# Designing a minibinder against Ah24

The target is Ah24, from Caryophyllales.

Target sequence: MAEIEAQVYSVEDKNADHDKIKSDSKAKASNTVDLRTSCTNLTAKLVRRLEKEHFWAGRAVTVLSAIAPGTYGVPTQRGELPAGVKWGVAYADGPDSTARKWVVAFDTAAQKAYAEAGPTGPIDWNVVEVKLGFSGSKTEVEDPILGGKCTDEIDGLNAWATFR

Starting binder sequence: SVEELREALERVMARAQEKYGPDIEIVSMEPVPDAGPDPSIVELTIYNKTTGEEHSEVVDLYKR

Here is the predicted structure of the unmutated complex.
């Protein structure tokens, strides 16, 4: 099944068309859950998804390949109870070793959110999963070397990530 | 290894729960900048949901 690209919106238009994504709760099957993940780019640079989203449970319904500065998108994921959605994604603000990277991960069943900020480089999703397992519902981190900051959070079937 | 990381974090959580109570969360895990290029030393920020206080602990994930 081809993946659908989530749209991006200006943070100044927070009452605007993000509801055009068909995320209506009325259409849900009894064991199916949909996670809405709002990803906001508060940096001064375009951030691009570094690799395909990683799923331990569930799958992508819409994807967010890039986020312009001062905009956000709401990629959505679908899973089946009891596991729900457990997934991660990474964004970077450039292709080389001086670029910053933000990794976020979420677990709907456990209500956990994990984040890290640092330089670009390979991601060991097994390590991320362990760290997610010890996280609470919110993570805040800062890379003291490159200055990247990330906050993420989960509450029910809504999740948020902010890159700065 | 992943299993060594899990065991290390289990020990850290158990010690933190003994010290601060069962109602804690890890709200950040950051490598210590001066630990070198392959650091096993991390700084954890632990939030105590009962007291509202944050506590910082520096741990070596591969030492007991």

All structures and binding outcomes here are computed predictions, not laboratory measurements.

## The binder's first helix and first strand

Round 1. What happens on mutating the binder's leucine 5 to methionine, serine 28 to asparagine and glutamate 30 to lysine?

Result: Predicted affinity decreases, and the model cannot place the variant reliably. In the parent, the best design so far, helical Leu5 rests against the target's Val127, Val130 and Lys131, while Ser28 and Glu30 lie along a target strand. Any of the mutations could be responsible.

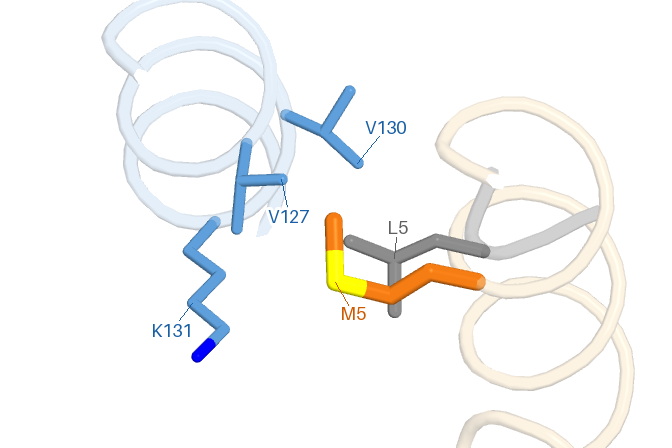
Leucine 5 to methionine near the target's Val127, Val130 and Lys131, with the old side chain gray, the new one orange and target residues blue. Dashes in these pictures mark polar contacts in a single prediction; only those that persist from model to model count as bonds in the text.

Round 2. What about glutamate 30 to phenylalanine with proline 33 to serine?

Result: The pair is expected to hurt. Glu30 lies against the target's Val141 and hydrogen-bonds to its Glu142 backbone, while Pro33, in a loop, meets the target's Pro144. Neither replacement holds a lasting contact, which may loosen this end of the interface.

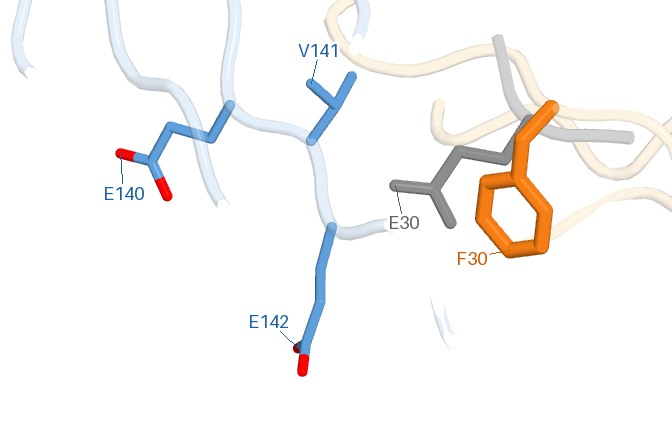
Glutamate 30 to phenylalanine beside the target's Glu140, Val141 and Glu142.

Round 3. How does the helix respond to valine 2 to alanine and arginine 6 to methionine?

Result: Predicted affinity is essentially unchanged, and the parent stays. Ala2 still meets the target's Asn126, and Met6, like arginine, covers its Val130 and Phe134. Position 6 may contribute mainly through its hydrocarbon stretch.

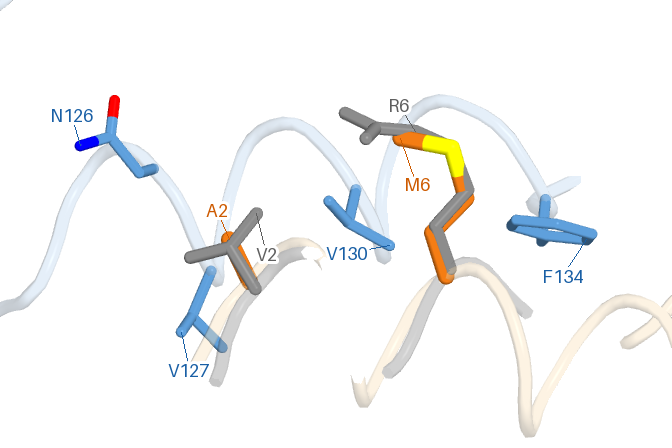
Valine 2 to alanine and arginine 6 to methionine, with the target's Asn126, Val127, Val130 and Phe134.

Round 4. In the strand, what follows from valine 27 to threonine and glutamate 30 to glutamine?

Result: These mutations are predicted to improve binding, and both carry forward. Thr27 keeps the backbone hydrogen bond with the target's Glu140. Gln30 keeps the bond to the target's Glu142 backbone, though packing against Val141 drops out here. Removing a negative charge near two target glutamates plausibly helps, but threonine may also contribute.

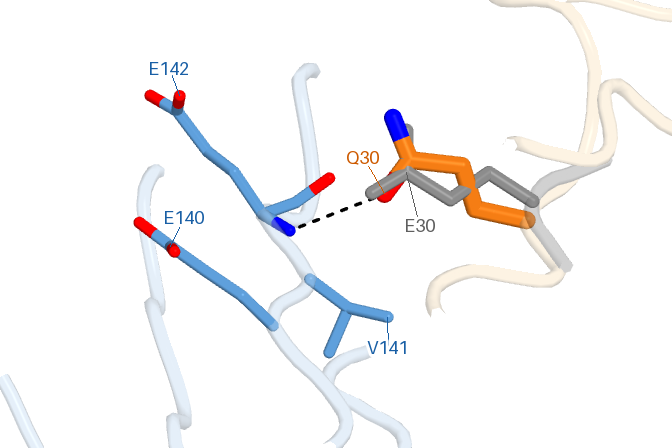
Glutamate 30 to glutamine alongside the target's Glu140, Val141 and Glu142.

Round 5. What do glutamate 10 to arginine, glutamate 25 to glutamine and threonine 27 to isoleucine do?

Result: The variant scores below the parent. Residue 10 still touches the target's Phe134, residue 25 its Gly136, and residue 27 still bonds to its Glu140. These unchanged contacts leave the drop unexplained.

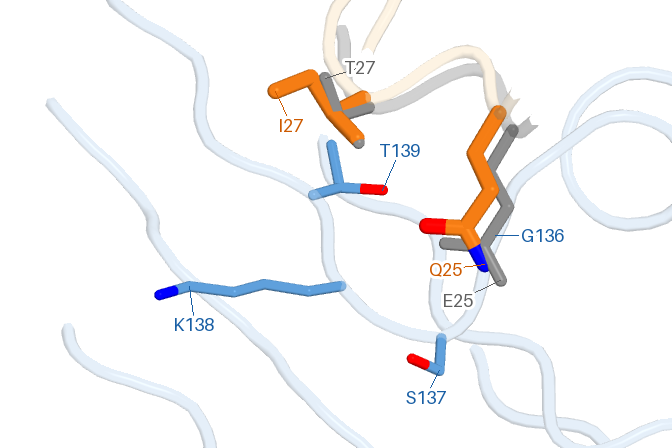
Threonine 27 to isoleucine and glutamate 25 to glutamine near the target's Gly136 through Thr139.

## Around the target's Phe134 and the neighboring strand

Round 6. What comes of leucine 9 to methionine, methionine 13 to tyrosine and valine 32 to alanine?

Result: Predicted affinity increases, making this the new parent. Met9 keeps leucine's contact with the target's Phe134, and Tyr13 settles against that ring where methionine only grazes it. Position 32, in a loop, has no stable contact either way. Closer aromatic packing may outweigh the loss of Leu5's contact with the target's Lys131 and Pro33's with its Pro144, though no mutation is tested alone.

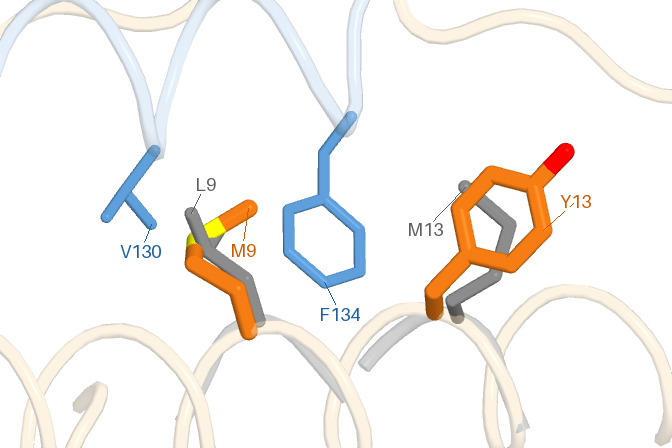
Leucine 9 to methionine and methionine 13 to tyrosine by the target's Val130 and Phe134.

Round 7. How do leucine 5 to isoleucine, tyrosine 13 to tryptophan and serine 28 to proline fare?

Result: They are expected to hurt badly, and no dependable pose emerges. The parent's Ser28 hydrogen-bonds to the target's Glu140 backbone. Proline has neither a hydroxyl nor a backbone NH and tends to distort strands. The helix mutations could also disturb packing on the target's Val127, Val130 and Phe134.

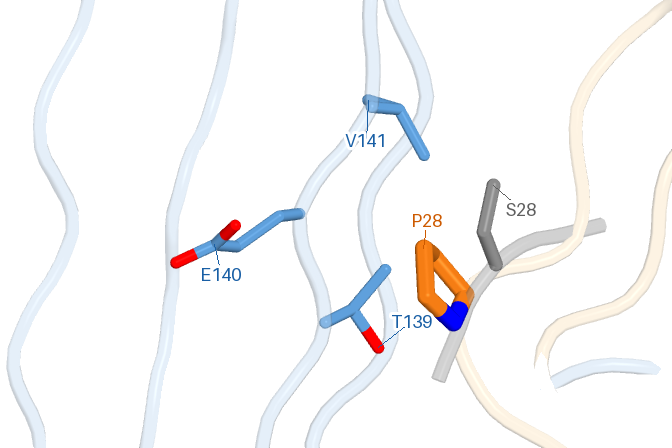
Serine 28 to proline opposite the target's Thr139, Glu140 and Val141.

Round 8. What is the effect of methionine 9 to tyrosine, glutamate 10 to aspartate and isoleucine 26 to valine?

Result: Predicted affinity decreases sharply. Residues 9 and 10 still touch the target's Phe134, now joined by the binder's Met29, and Val26 keeps the backbone bond to the target's Gly136. The contacts do not explain the loss, although aspartate's poor helix propensity might contribute.

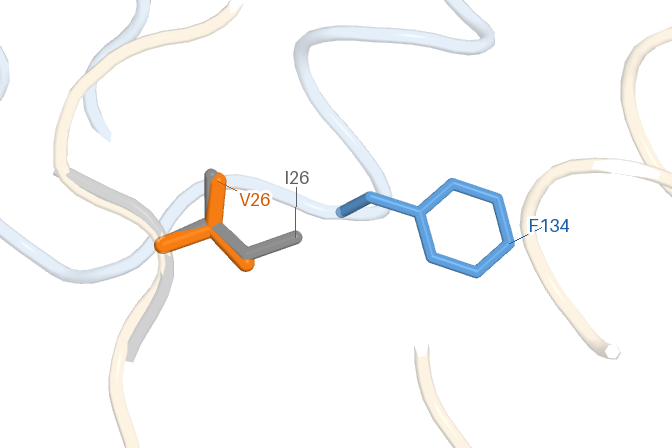
Isoleucine 26 to valine near the target's Phe134.

Round 9. What about arginine 6 to glycine, glutamate 10 to tyrosine and glutamate 25 to histidine?

Result: The variant scores far below the parent, with its placement uncertain. The original residues touch the target's Val130, Phe134 and Gly136, respectively. Glycine removes a packing side chain and may weaken the helix, while either new ring could fit poorly.

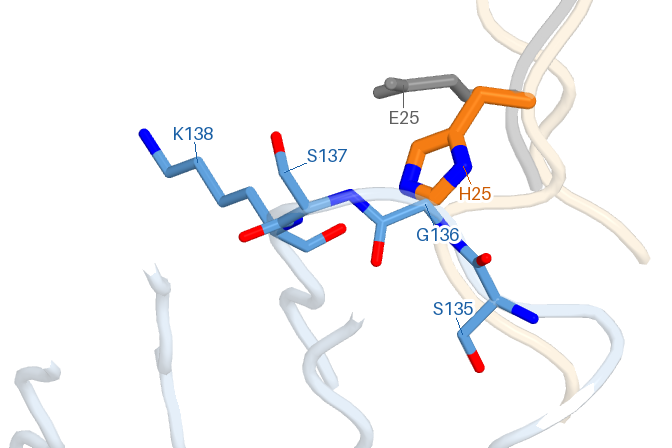
Glutamate 25 to histidine, overlaid on the parent's pose near the target's Ser135 through Lys138.

Round 10. How does the binder take glutamate 10 to glutamine, glutamate 25 to glutamine and isoleucine 26 to methionine?

Result: The set is predicted to impair binding. Contacts with the target's Phe134 and Gly136 persist, including the backbone bond, so they offer no explanation. Losing negative charge on a face near the target's Lys131 and Lys138 might matter, as might losing isoleucine's preference for strands.

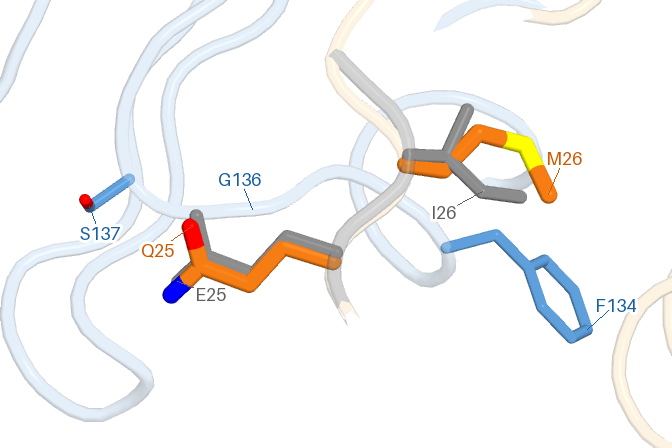
Isoleucine 26 to methionine and glutamate 25 to glutamine, with the target's Phe134, Gly136 and Ser137.

Round 11. What happens with methionine 9 to isoleucine, glutamate 10 to valine and tyrosine 13 to leucine?

Result: A large decrease in affinity is predicted. Ile9 and Val10 still meet the target's Phe134, and the binder's Arg6 now does too, but Leu13 only brushes it. This fits a role for the ring at 13, although isoleucine and valine, which branch close to the backbone, may also strain the helix.

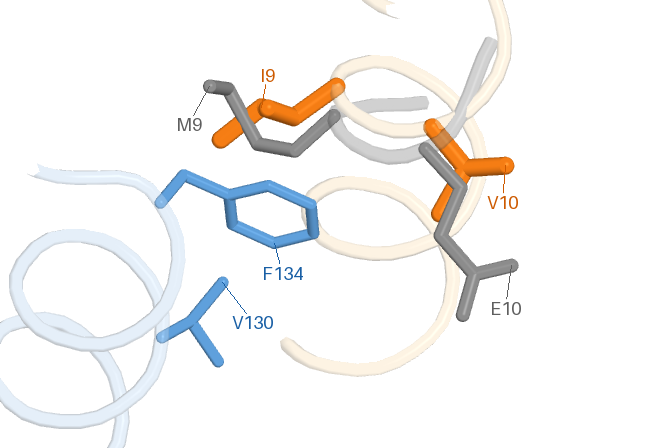
Methionine 9 to isoleucine and glutamate 10 to valine beside the target's Val130 and Phe134.

## The binder's outer surface and contact face

Round 12. What do glutamate 4 to arginine, serine 56 to threonine and aspartate 60 to glutamate do?

Result: They are expected to help, and all enter the parent. Position 4 is in the first helix and the others in the third strand. None touches the target consistently, before or after, so any benefit is presumably indirect, perhaps through folding or charge.

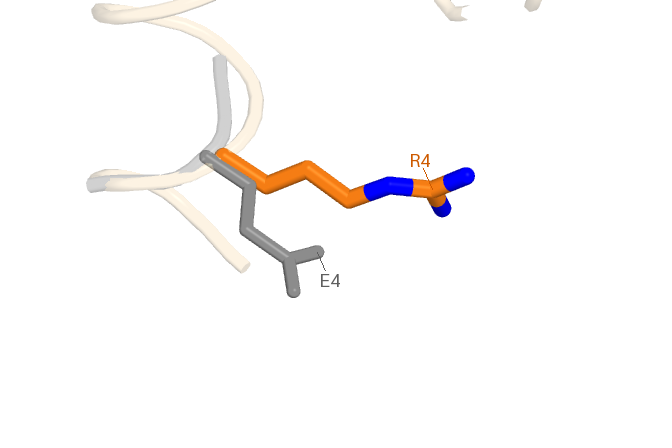
Glutamate 4 to arginine, with no target residue close enough to draw.

Round 13. What follows from leucine 5 to phenylalanine, threonine 27 to arginine and glutamine 30 to aspartate?

Result: This variant scores below the parent. Phe5 adds contact with the target's Lys131, and Arg27 with its Lys138, bringing like charges together. The shorter Asp30 loses Gln30's packing on the target's Val141 and its bond to the Glu142 backbone, and Ser28's bond to the target's Glu140 also disappears. Those strand bonds may matter more than the added packing.

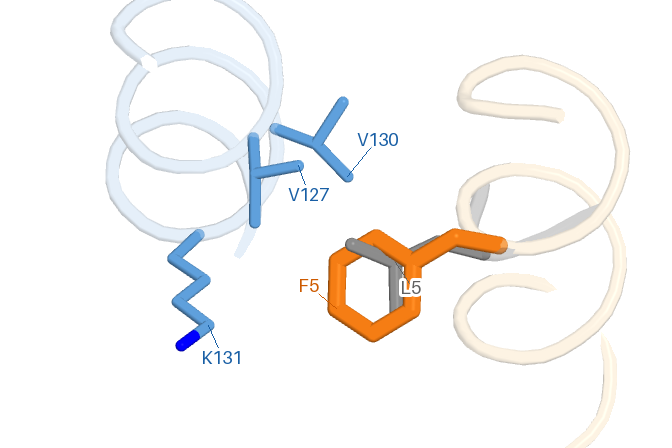
Leucine 5 to phenylalanine against the target's Val127, Val130 and Lys131.

Round 14. How do valine 2 to threonine, methionine 9 to glutamate and serine 28 to phenylalanine fare?

Result: They are predicted to impair binding severely, leaving no trustworthy pose. Glu9 puts charge where methionine meets the target's Phe134, and Phe28 lacks serine's hydroxyl for bonding to the target's Glu140. Thr2, replacing a similarly shaped residue by the target's Asn126, seems a less likely cause.

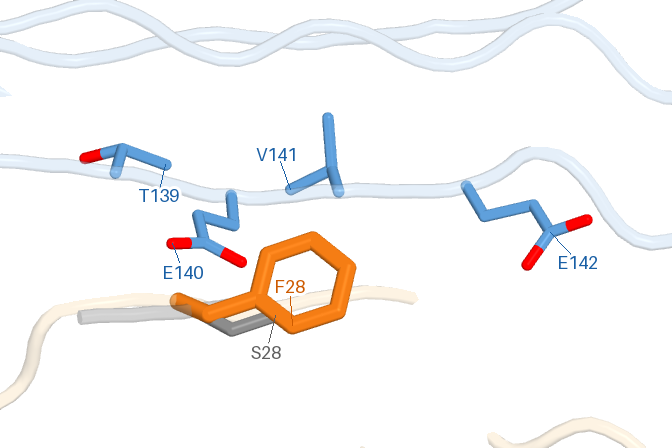
Serine 28 to phenylalanine, overlaid on the parent's pose along the target's Thr139 through Glu142.

Round 15. What about arginine 6 to asparagine, methionine 9 to lysine and glutamate 25 to tyrosine?

Result: Predicted affinity decreases steeply, and the docking is unreliable. Short, polar Asn6 and charged Lys9 probably suit the target's nonpolar Val130 and Phe134 poorly. Tyr25 also adds bulk where glutamate meets the target's Gly136.

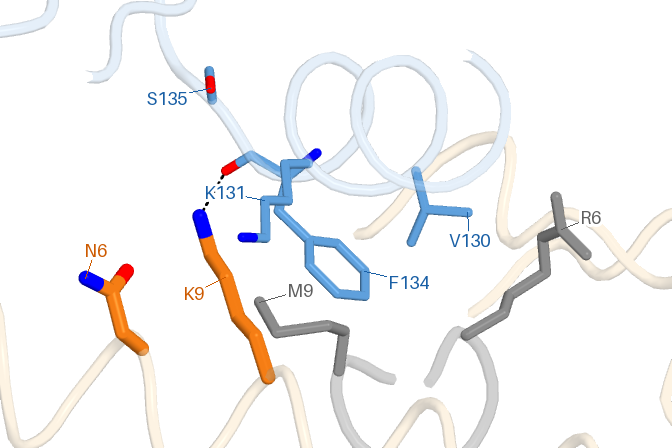
Methionine 9 to lysine and arginine 6 to asparagine near the target's Val130, Lys131, Phe134 and Ser135.

## The binder's second strand, loops and first helix

Round 16. What comes of proline 37 to glycine, valine 42 to leucine and arginine 64 to glutamine?

Result: The variant scores above the parent and replaces it. Loop positions 37 and 64 make no steady contact before or after. Leu42, in the second strand, just reaches the target's Lys131, which valine does not, and the binder's Met29 gains contact with the target's Phe134. Subtle repacking could explain the gain.

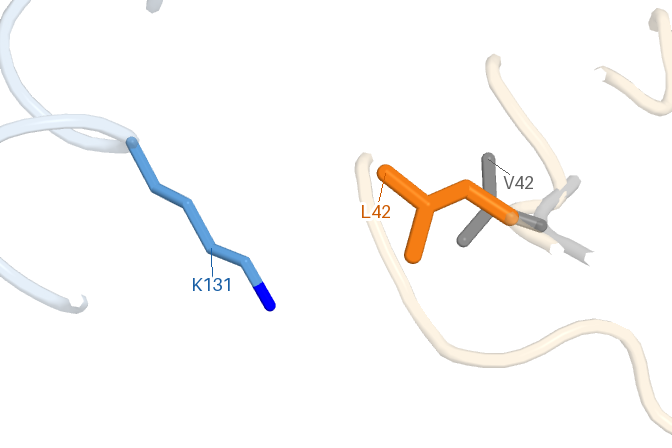
Valine 42 to leucine near the target's Lys131.

Round 17. What is the effect of arginine 6 to glutamine, glutamate 10 to methionine and leucine 42 to lysine?

Result: The combination is expected to hurt greatly, and the model settles on no convincing pose. Lys42 could repel the target's Lys131, which leucine lightly touches. The helix mutations also alter side chains lying against the target's Val130 and Phe134.

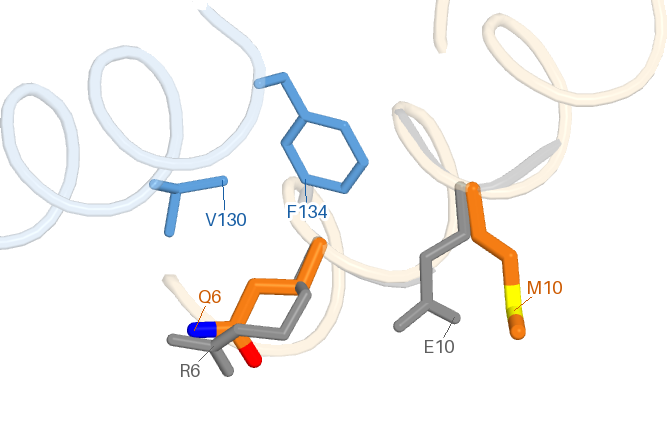
Arginine 6 to glutamine and glutamate 10 to methionine, overlaid on the parent's pose by the target's Val130 and Phe134.

Round 18. What happens with methionine 9 to histidine, glutamate 10 to lysine and proline 33 to tyrosine?

Result: The variant scores far below the parent and cannot be positioned with confidence. Beside the target's Phe134, His9 adds polarity and Lys10 reverses a charge, and either could disrupt packing. Pro33 only skims the target's Pro144, so little direct contact is at stake there.

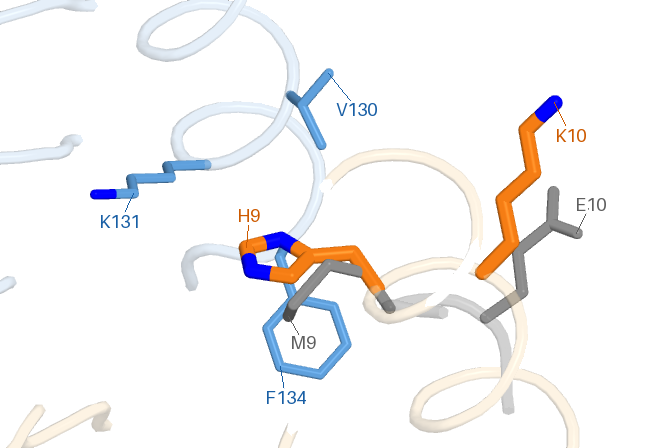
Methionine 9 to histidine and glutamate 10 to lysine, with the target's Val130, Lys131 and Phe134.

## What Ah24 wants from a binder

The best design combines the mutations of rounds 4, 6, 12 and 16. Its predicted binding is far better than the starting design's, and its interface is modelled with confidence.

Final binder sequence: SVERLREAMERVYARAQEKYGPDIEITSMQPAPDAGGDPSILELTIYNKTTGEEHTEVVELYKQ

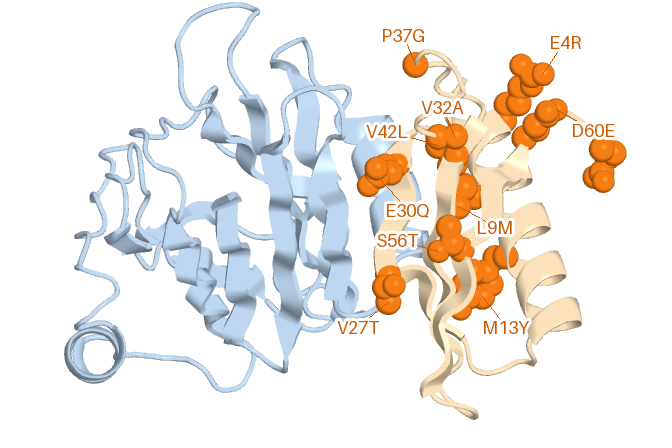
The final complex, with the target pale blue, the binder pale orange and side chains that differ from the start as orange spheres.

Every round changes several residues, so preferences at single positions are inferences. The predictions favor surrounding the target's Phe134 with a flexible nonpolar residue at binder position 9, tyrosine at 13, glutamate at 10 and methionine at 29. Leu5 covers the target's Val127 and Val130, helped at Val130 by a long side chain at 6. Position 2, by the target's Asn126, appears to accept valine or alanine.

They also favor a binder strand paired with the target's. Ile26 and Thr27 make backbone bonds to the target's Gly136 and Glu140, with Glu25 alongside Gly136. Small, polar Ser28 bonds to the target's Glu140 backbone, and neutral Gln30 reaches its Glu142 backbone.

The predictions argue against polar or charged residues at binder position 9, short ones at 6, proline or bulk at 28, aspartate, lysine or phenylalanine at 30, and lysine at 42. Every variant that replaces Glu10 or Glu25 scores below its parent, so both are best kept.